# Substitutions in a nanobody designed against a HicB family protein

The starting design was a 120-residue nanobody (VHH) that lay against strands, helices and loops of a HicB family protein from Pseudomonadota, using its framework as well as its three CDRs. All structures and binding effects described here were computed, not measured.

Target sequence: MNKAEVIDVIVGQYDNGLWYATAPAIPWLAAEGDSQGNVMETIESIAPALRGRLCLDIPFELDWLVMDADK

Starting nanobody: EVQLVESGGGLVQAGGSLRLSCAASGFTISDYDLYWYRQAPGKEREWVAAIFDDSDTVYADSVKGRFTISRDNSKNTVYLQMNSLKPEDTAVYYCNVQRPPGGGGLESYWGQGTQVTVSS

Here is the predicted structure of the unmutated complex.
């Protein structure tokens, strides 16, 4: 009943300081932005808007993996 | 050389309309997902709309019903039709194109932005 689809999202930072977020399982769920929080908020905005495209009949959850900026 | 050039911004009264264009060169947009973002003074970038390579569209709640993203692959251009504009829509609008490279990370390009100012 309350099972959710879990979407893994990788968050990192390029050498030039721009932040990115990508979902390996959903290649077109991606964002770039000005801070870690900014890209996470962007993904949170885009993902629900893609609900029909994702064919999700259940709620989804984002599982964040924040990468080290040095790597 | 890859370039994205936005145009069509300007000053408009609340309730008015503008149509933004983003012309791409150095690549073909047909294989890319296309996005509009905006950035108001003192704020971080905000996603506005996306159109995918299959022409499916999605919108942020704040613009749904007022803005329409479209693409013309023959002109290598993406558009944002903005209707019923409000002062809170005031921002620099950026186009962004993305394609996942298959190995992680993004192939991503940004335009320089075009200023939209909505007066009350």
């Amino acid at each position: 009943m309350n099972k959710a689809e879990v979407i893994d999202v990788i968050v990192g930072q390029y050498d030039n300081g721009l932040w990115y977020a990508t979902a390996p399982a959903i290649p077109w769920l991606a964002a770039e932005g000005d801070s870690q929080g900014n890209v996470m908020e962007t993904i949170e905005s885009i993902a629900p808007a893609l609900r029909g495209r994702l064919c999700l009949d259940i709620p989804f959850e984002l599982d964040w993996l924040v990468m080290d900026a040095d790597k | 050389e890859v370039q994205l050039v936005e145009s069509g911004g300007g000053l408009v009264q609340a309730g008015g309309s503008l149509r933004l264009s983003c012309a791409a060169s150095g690549f073909t947009i047909s294989d890319y997902d296309l996005y509009w973002y905006r950035q108001a003074p003192g704020k971080e970038r905000e996603w506005v709309a996306a159109i995918f390579d299959d022409s499916d569209t999605v919108y942020a709640d704040s613009v749904k019903g007022r803005f329409t993203i479209s693409r013309d692959n023959s002109k290598n251009t993406v558009y944002l039709q903005m209707n019923s504009l409000k002062p809170e829509d005031t921002a620099v609008y950026y186009c962004n194109v993305q394609r996942p490279p298959g190995g992680g990370g993004l192939e991503s390009y940004w335009g320089q932005g075009t200023q939209v100012t909505v007066s009350s």

Numbering is sequential along each chain. In the binder's framework, Tyr37 and Trp47 covered a target helix around Thr42, Glu44 and Arg45 met target Asp34 and Asn38, and Trp110 hydrogen-bonded to target Glu32. CDR1 and CDR2 met target Trp28, with CDR2 also reaching Ala49 and Arg53. CDR3 touched target Pro27 and the strand residues Thr22, Ala30 and Glu32. Each step was made on the parent, meaning the best design so far.

## Step 1: Phe52Leu + Asp54Asn + Val58Ile

In CDR2, Phe52 rested against target Trp28 and Arg53, Asp54 formed a salt bridge with that arginine, and Val58 touched target Ala49. The substitutions were predicted to be tolerated, and the parent stayed. Leu52 kept only Trp28, Asn54 made no lasting contact, and Ile58 reached both Trp28 and Ala49. Extra packing around the tryptophan may have offset the losses at Arg53.

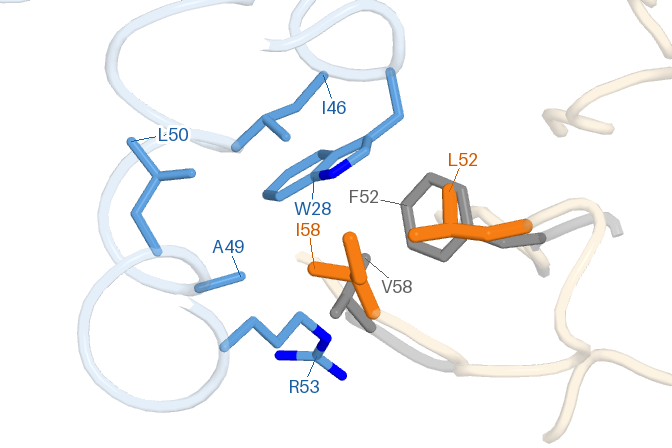
Val58Ile and Phe52Leu near target Trp28, Ala49 and Arg53, with old side chains gray, new ones orange and target residues blue. The close-ups each come from a single predicted structure, whose polar contacts are dashed; only those that persist from model to model count as bonds in the text.

## Step 2: Asp33Phe + Asp54Val

Asp33 in CDR1 only grazed target Trp28, while binder Asp54 paired with target Arg53. Predicted binding was essentially unchanged, so neither substitution was kept. Phe33 lay against target Pro27 and Trp28, but binder positions 52 and 54 both lost Arg53. The gain and the losses may have cancelled.

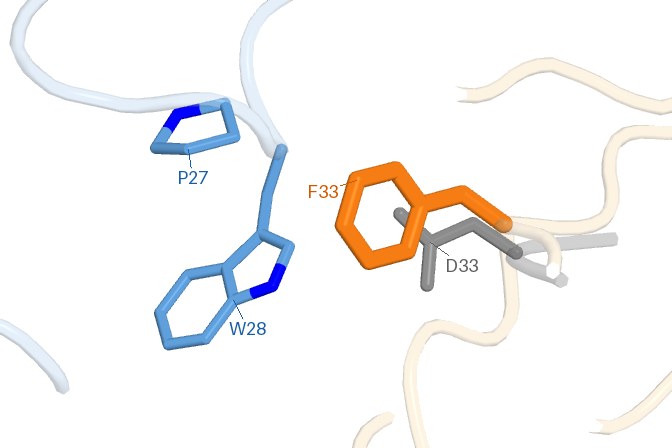
Asp33Phe beside target Pro27 and Trp28.

## Step 3: Asp33Phe + Ser55Gly + Pro101Tyr

Binder Asp33 sat at the edge of target Trp28; Ser55 in CDR2 and Pro101 in CDR3 had no steady partner. The modelled interaction held level, and the parent remained. Phe33 again covered target Pro27 and Trp28, while Gly55 and Tyr101 stayed free. The added aromatic contact seemed insufficient in this combination.

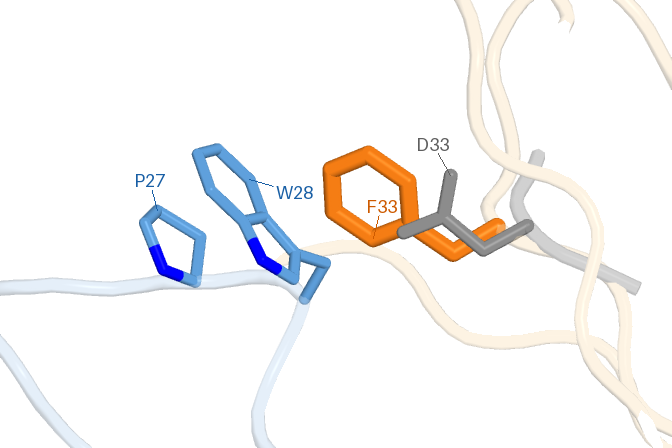
Asp33Phe with target Pro27 and Trp28.

## Step 4: Asp54Gly + Gln98Leu + Ser108Gln

Binder Asp54 bridged to target Arg53. In CDR3, Gln98 brushed target Ala30, Ala31 and Glu32, and Ser108 hydrogen-bonded to that glutamate. The variant was predicted to bind far more weakly and was dropped. It could not be placed reliably on the target, so contacts could not explain the loss.

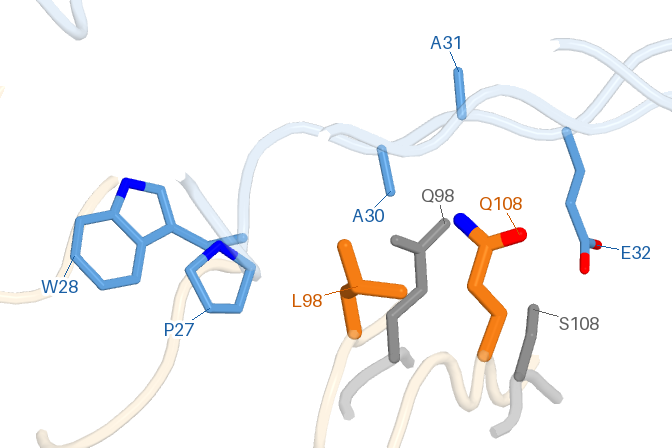
Gln98Leu and Ser108Gln with target Ala30, Ala31 and Glu32.

## Step 5: Asp56Gln + Gln98Lys

Asp56 in CDR2 also formed a salt bridge with target Arg53, and binder Gln98 lay loosely along the target strand. Predicted binding matched that of the parent, which was retained. Gln56 still touched Arg53, without the charge pair, while Lys98 met target Ala31 and formed a salt bridge with Glu32. One ion pair may have compensated for the other.

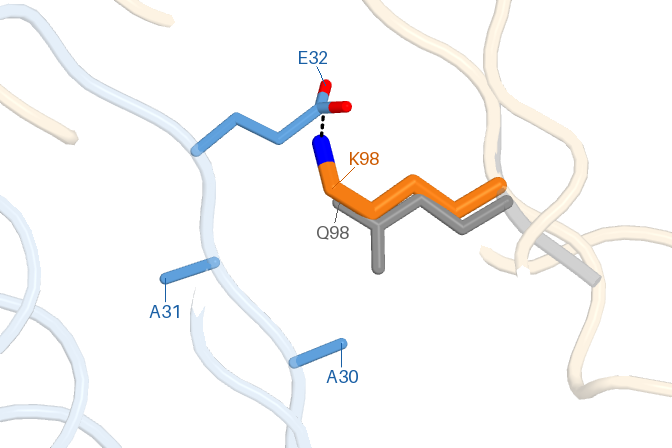
Gln98Lys beside target Ala30, Ala31 and Glu32.

## Step 6: Leu106Trp + Ser108Gly

Leu106 in CDR3 nestled against target Thr22, Ala30 and Glu32, the last also hydrogen-bonded by binder Ser108. The modelled interaction got weaker, and the pair was discarded. Trp106 exchanged that packing for a backbone hydrogen bond with target Tyr14, and Gly108 lost the serine's bond. New bonds from binder Tyr37 and Asn96 to Glu32 apparently did not compensate. The indole may have been too bulky, although neither substitution was tested alone.

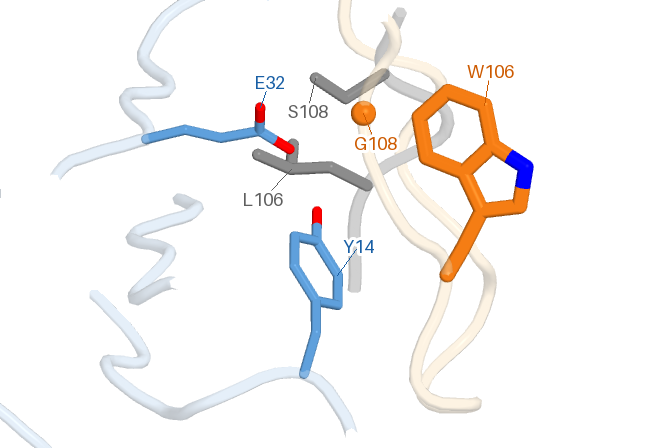
Leu106Trp and Ser108Gly near target Tyr14 and Glu32, with the old binder overlaid on the new pose.

## Step 7: Tyr35Ile + Tyr59Arg

Tyr35 in CDR1 hydrogen-bonded to the backbone of target Trp28, whereas Tyr59 in CDR2 had no stable contact. This pair was predicted to be tolerated but did not displace the parent. Ile35 only skimmed target Ala30 and Ile46. Binder Tyr37 and Gln98 gained hydrogen bonds to the target backbone at Glu32 and Ala30, possibly making up for the lost one.

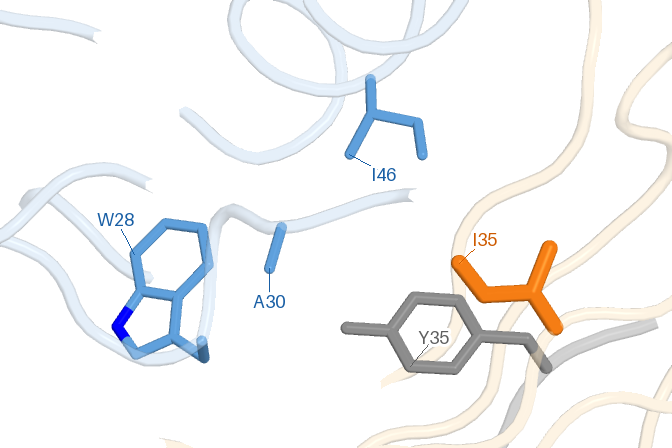
Tyr35Ile among target Trp28, Ala30 and Ile46.

## Step 8: Phe52Leu + Asp54Glu

Binder Phe52 touched target Trp28, and both it and Asp54 engaged target Arg53. There was little change in predicted binding, and the parent stood. Leu52 settled against target Trp28 and Leu50, while Glu54 lost the salt bridge despite keeping its charge. An aliphatic side chain appeared adequate for this hydrophobic patch.

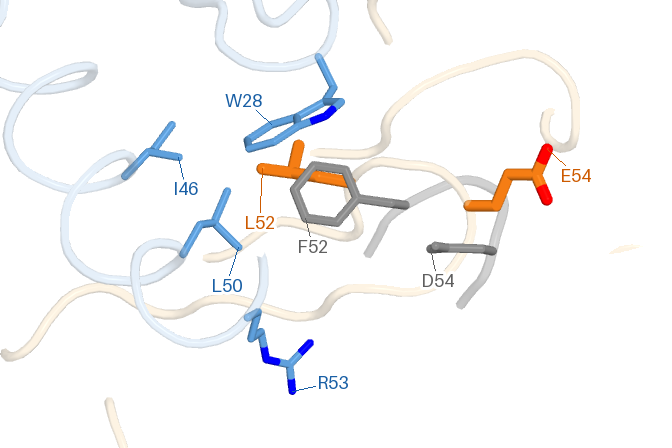
Phe52Leu and Asp54Glu with target Trp28, Leu50 and Arg53.

## Step 9: Asp54Tyr + Gln98His + Ser108Asp

Binder Asp54 paired with target Arg53, Gln98 skimmed the target strand, and Ser108 bonded to its Glu32. The combination was predicted to be severely damaging and was rejected. No dependable bound arrangement emerged. Disturbance near Glu32 was one possibility, but no single substitution could be blamed.

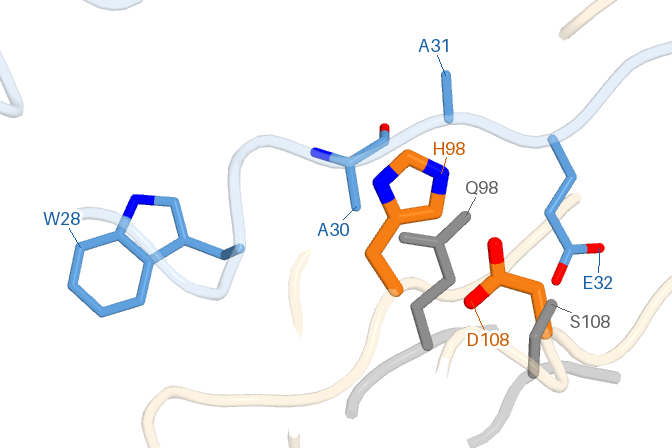
Gln98His and Ser108Asp with target Trp28, Ala30, Ala31 and Glu32.

## Step 10: Asp33Phe + Gln98Thr + Pro101Arg

Binder Asp33 and Gln98 made only glancing contacts, with target Trp28 and the Ala30 to Glu32 strand respectively, and Pro101 had no steady partner. Predicted binding was stronger, and this variant became the parent. Phe33 covered target Pro27 and Trp28, Thr98 just reached Ala30, and Arg101 remained free. Binder Leu106 gained a backbone hydrogen bond with target Tyr14. Since Phe33 had brought no net gain in earlier combinations, the smaller Thr98 may have helped CDR3 settle, though its effect was not isolated.

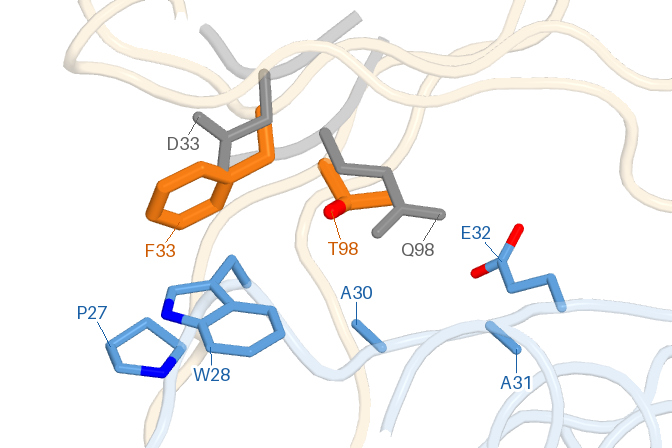
Asp33Phe and Gln98Thr near target Pro27, Trp28, Ala30 and Glu32.

## Step 11: Phe33Tyr + Ser108Asp

In the new parent, Phe33 lay on target Pro27 and Trp28, and Ser108 still bonded to target Glu32. The modelled interaction was about as strong as before, so the parent was kept. Tyr33 preserved the ring contacts. Asp108 sat against the like-charged Glu32, a cost perhaps offset by a new hydrogen bond from binder Asn96 to that glutamate.

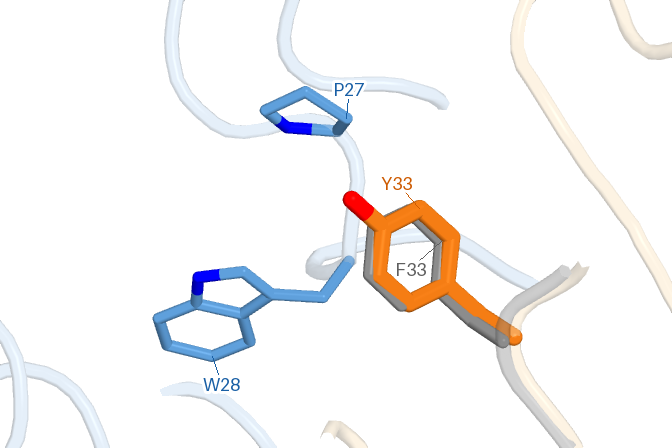
Phe33Tyr beside target Pro27 and Trp28.

## Step 12: Phe33Pro + Tyr35Glu

Binder Phe33 covered target Pro27 and Trp28, while Tyr35 bonded to the Trp28 backbone and leaned on target Ile46. Predicted binding became much weaker, and the variant was set aside. Pro33 retained only Trp28, Glu35 scarcely reached target Ala30, and binder Pro100 lost Pro27. Replacing both rings probably stripped packing from this largely nonpolar surface, and proline may also have reshaped CDR1.

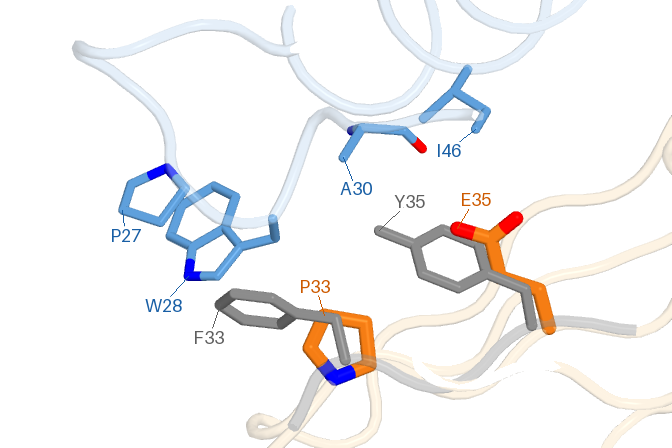
Phe33Pro and Tyr35Glu with target Pro27, Trp28, Ala30 and Ile46.

## Step 13: Phe33Lys + Gly105Trp + Ser108Gln

Binder Phe33 rested on the target's Pro27 and Trp28. In CDR3, Gly105 lightly touched target Tyr14, Tyr20 and Thr22, and Ser108 bonded to target Glu32. The modelled interaction got far weaker, leaving the parent in place. The complex was too uncertain to read contacts from. Gln108 had also appeared in step 4, making it suspect, but neither case isolated it.

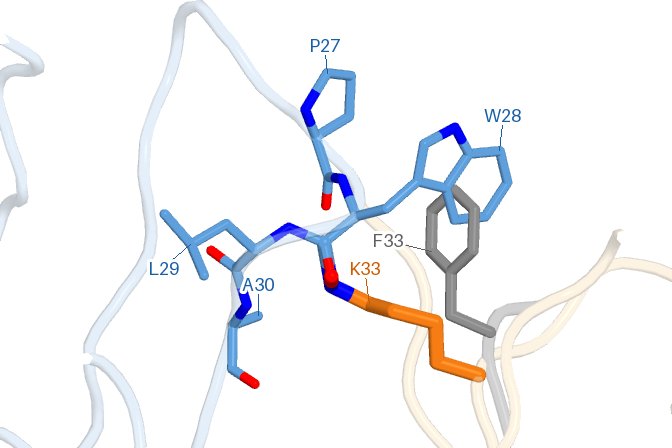
Phe33Lys with target Pro27, Trp28, Leu29 and Ala30.

## Step 14: Phe52Glu + Arg101Pro

Binder Phe52 contacted target Trp28 and Arg53, while Arg101 had no lasting partner. These substitutions were predicted to be tolerated and were not carried forward. Glu52 kept the Trp28 contact and formed a salt bridge with Arg53, plausibly replacing the ring's packing there. Restoring Pro101 without a net loss suggested that Arg101 had mattered little in step 10.

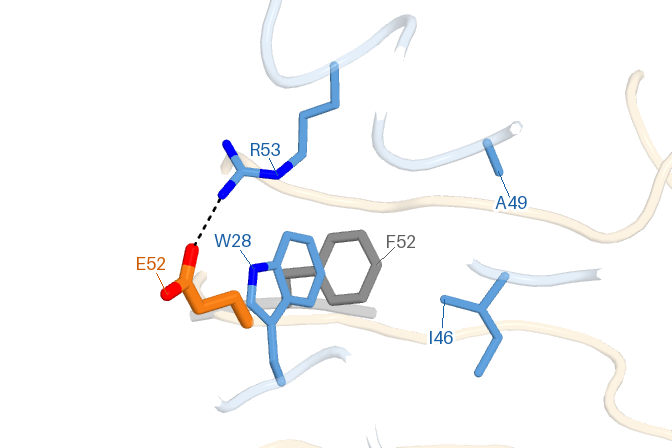
Phe52Glu near target Trp28, Ala49 and Arg53.

## Step 15: Asp54Gln + Gly104Pro

Binder Asp54 held its salt bridge to target Arg53, and Gly104 in CDR3 made no consistent contact. The variant was predicted to bind more tightly and became the parent. Gln54 had no steady partner, binder Phe52 lost Arg53, and Pro104 only grazed target Tyr20. These contacts did not explain the gain. Proline may have stiffened the glycine-rich loop, but the two effects were not separated.

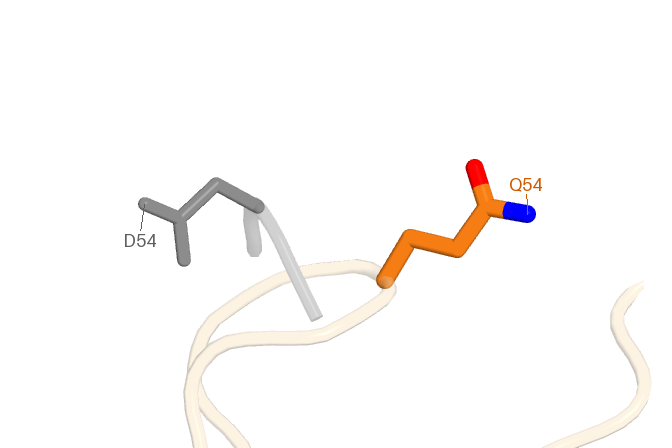
Asp54Gln, with the old binder overlaid on the new pose and no target residue close enough to draw.

## Step 16: Ser55Gly + Thr57Ser + Gly102Arg

Ser55 and Thr57 in CDR2 and Gly102 in CDR3 all lacked stable target contacts. Predicted binding stayed about the same, and the parent was retained. Binder Phe52 regained target Arg53, but the new residues found no partners, which probably explained their lack of effect.

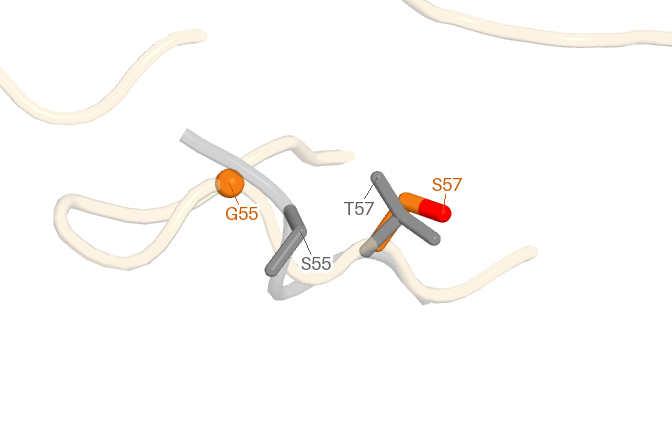
Thr57Ser and Ser55Gly, with no target residue near enough to show.

## The final design and what the target favors

The best design came from step 15 and carried Asp33Phe + Asp54Gln + Gln98Thr + Pro101Arg + Gly104Pro. It was predicted to bind more tightly than the start, with moderate confidence in the modelled interface.

Final nanobody: EVQLVESGGGLVQAGGSLRLSCAASGFTISDYFLYWYRQAPGKEREWVAAIFDQSDTVYADSVKGRFTISRDNSKNTVYLQMNSLKPEDTAVYYCNVTRPRGGPGLESYWGQGTQVTVSS

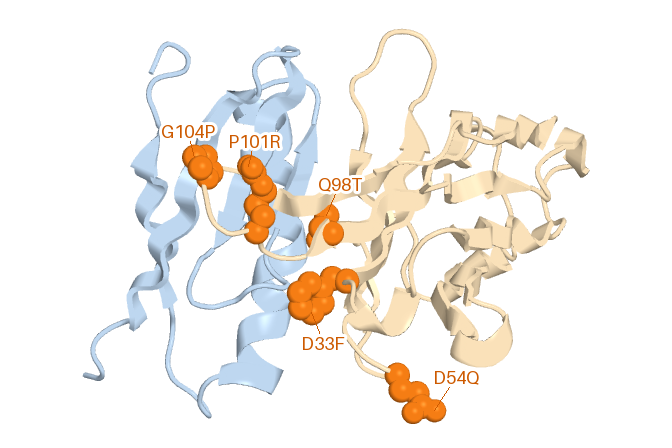
The whole final complex, with the target pale blue, the binder pale orange and side chains that differ from the start as orange spheres.

The predictions favored an aromatic ring at binder position 33 over target Pro27 and Trp28, in company with a small Thr98 and the Gln54 and Pro104 pair. On the target's strands they favored an aliphatic Leu106, with Ser108 and Trp110 donating hydrogen bonds to target Glu32. The binder's aromatic Tyr37 and Trp47 on the helix, charged Glu44 and Arg45 near target Asp34, and Pro100 on target Pro27 also carried the interface, although, like Trp110, they were never varied.

CDR2 was more permissive: position 52 accepted leucine or glutamate, and the salt bridge from position 54 was dispensable, while Asp56 kept its bridge to target Arg53 in the final design. The predictions disfavored replacing the binder's rings at 33 and 35 with proline and glutamate, pairing a bulky residue at 106 with glycine at 108, and combining Lys33, Trp105 and Gln108. Changing binder positions 54, 98 and 108 together was predicted to be highly damaging in both forms tried.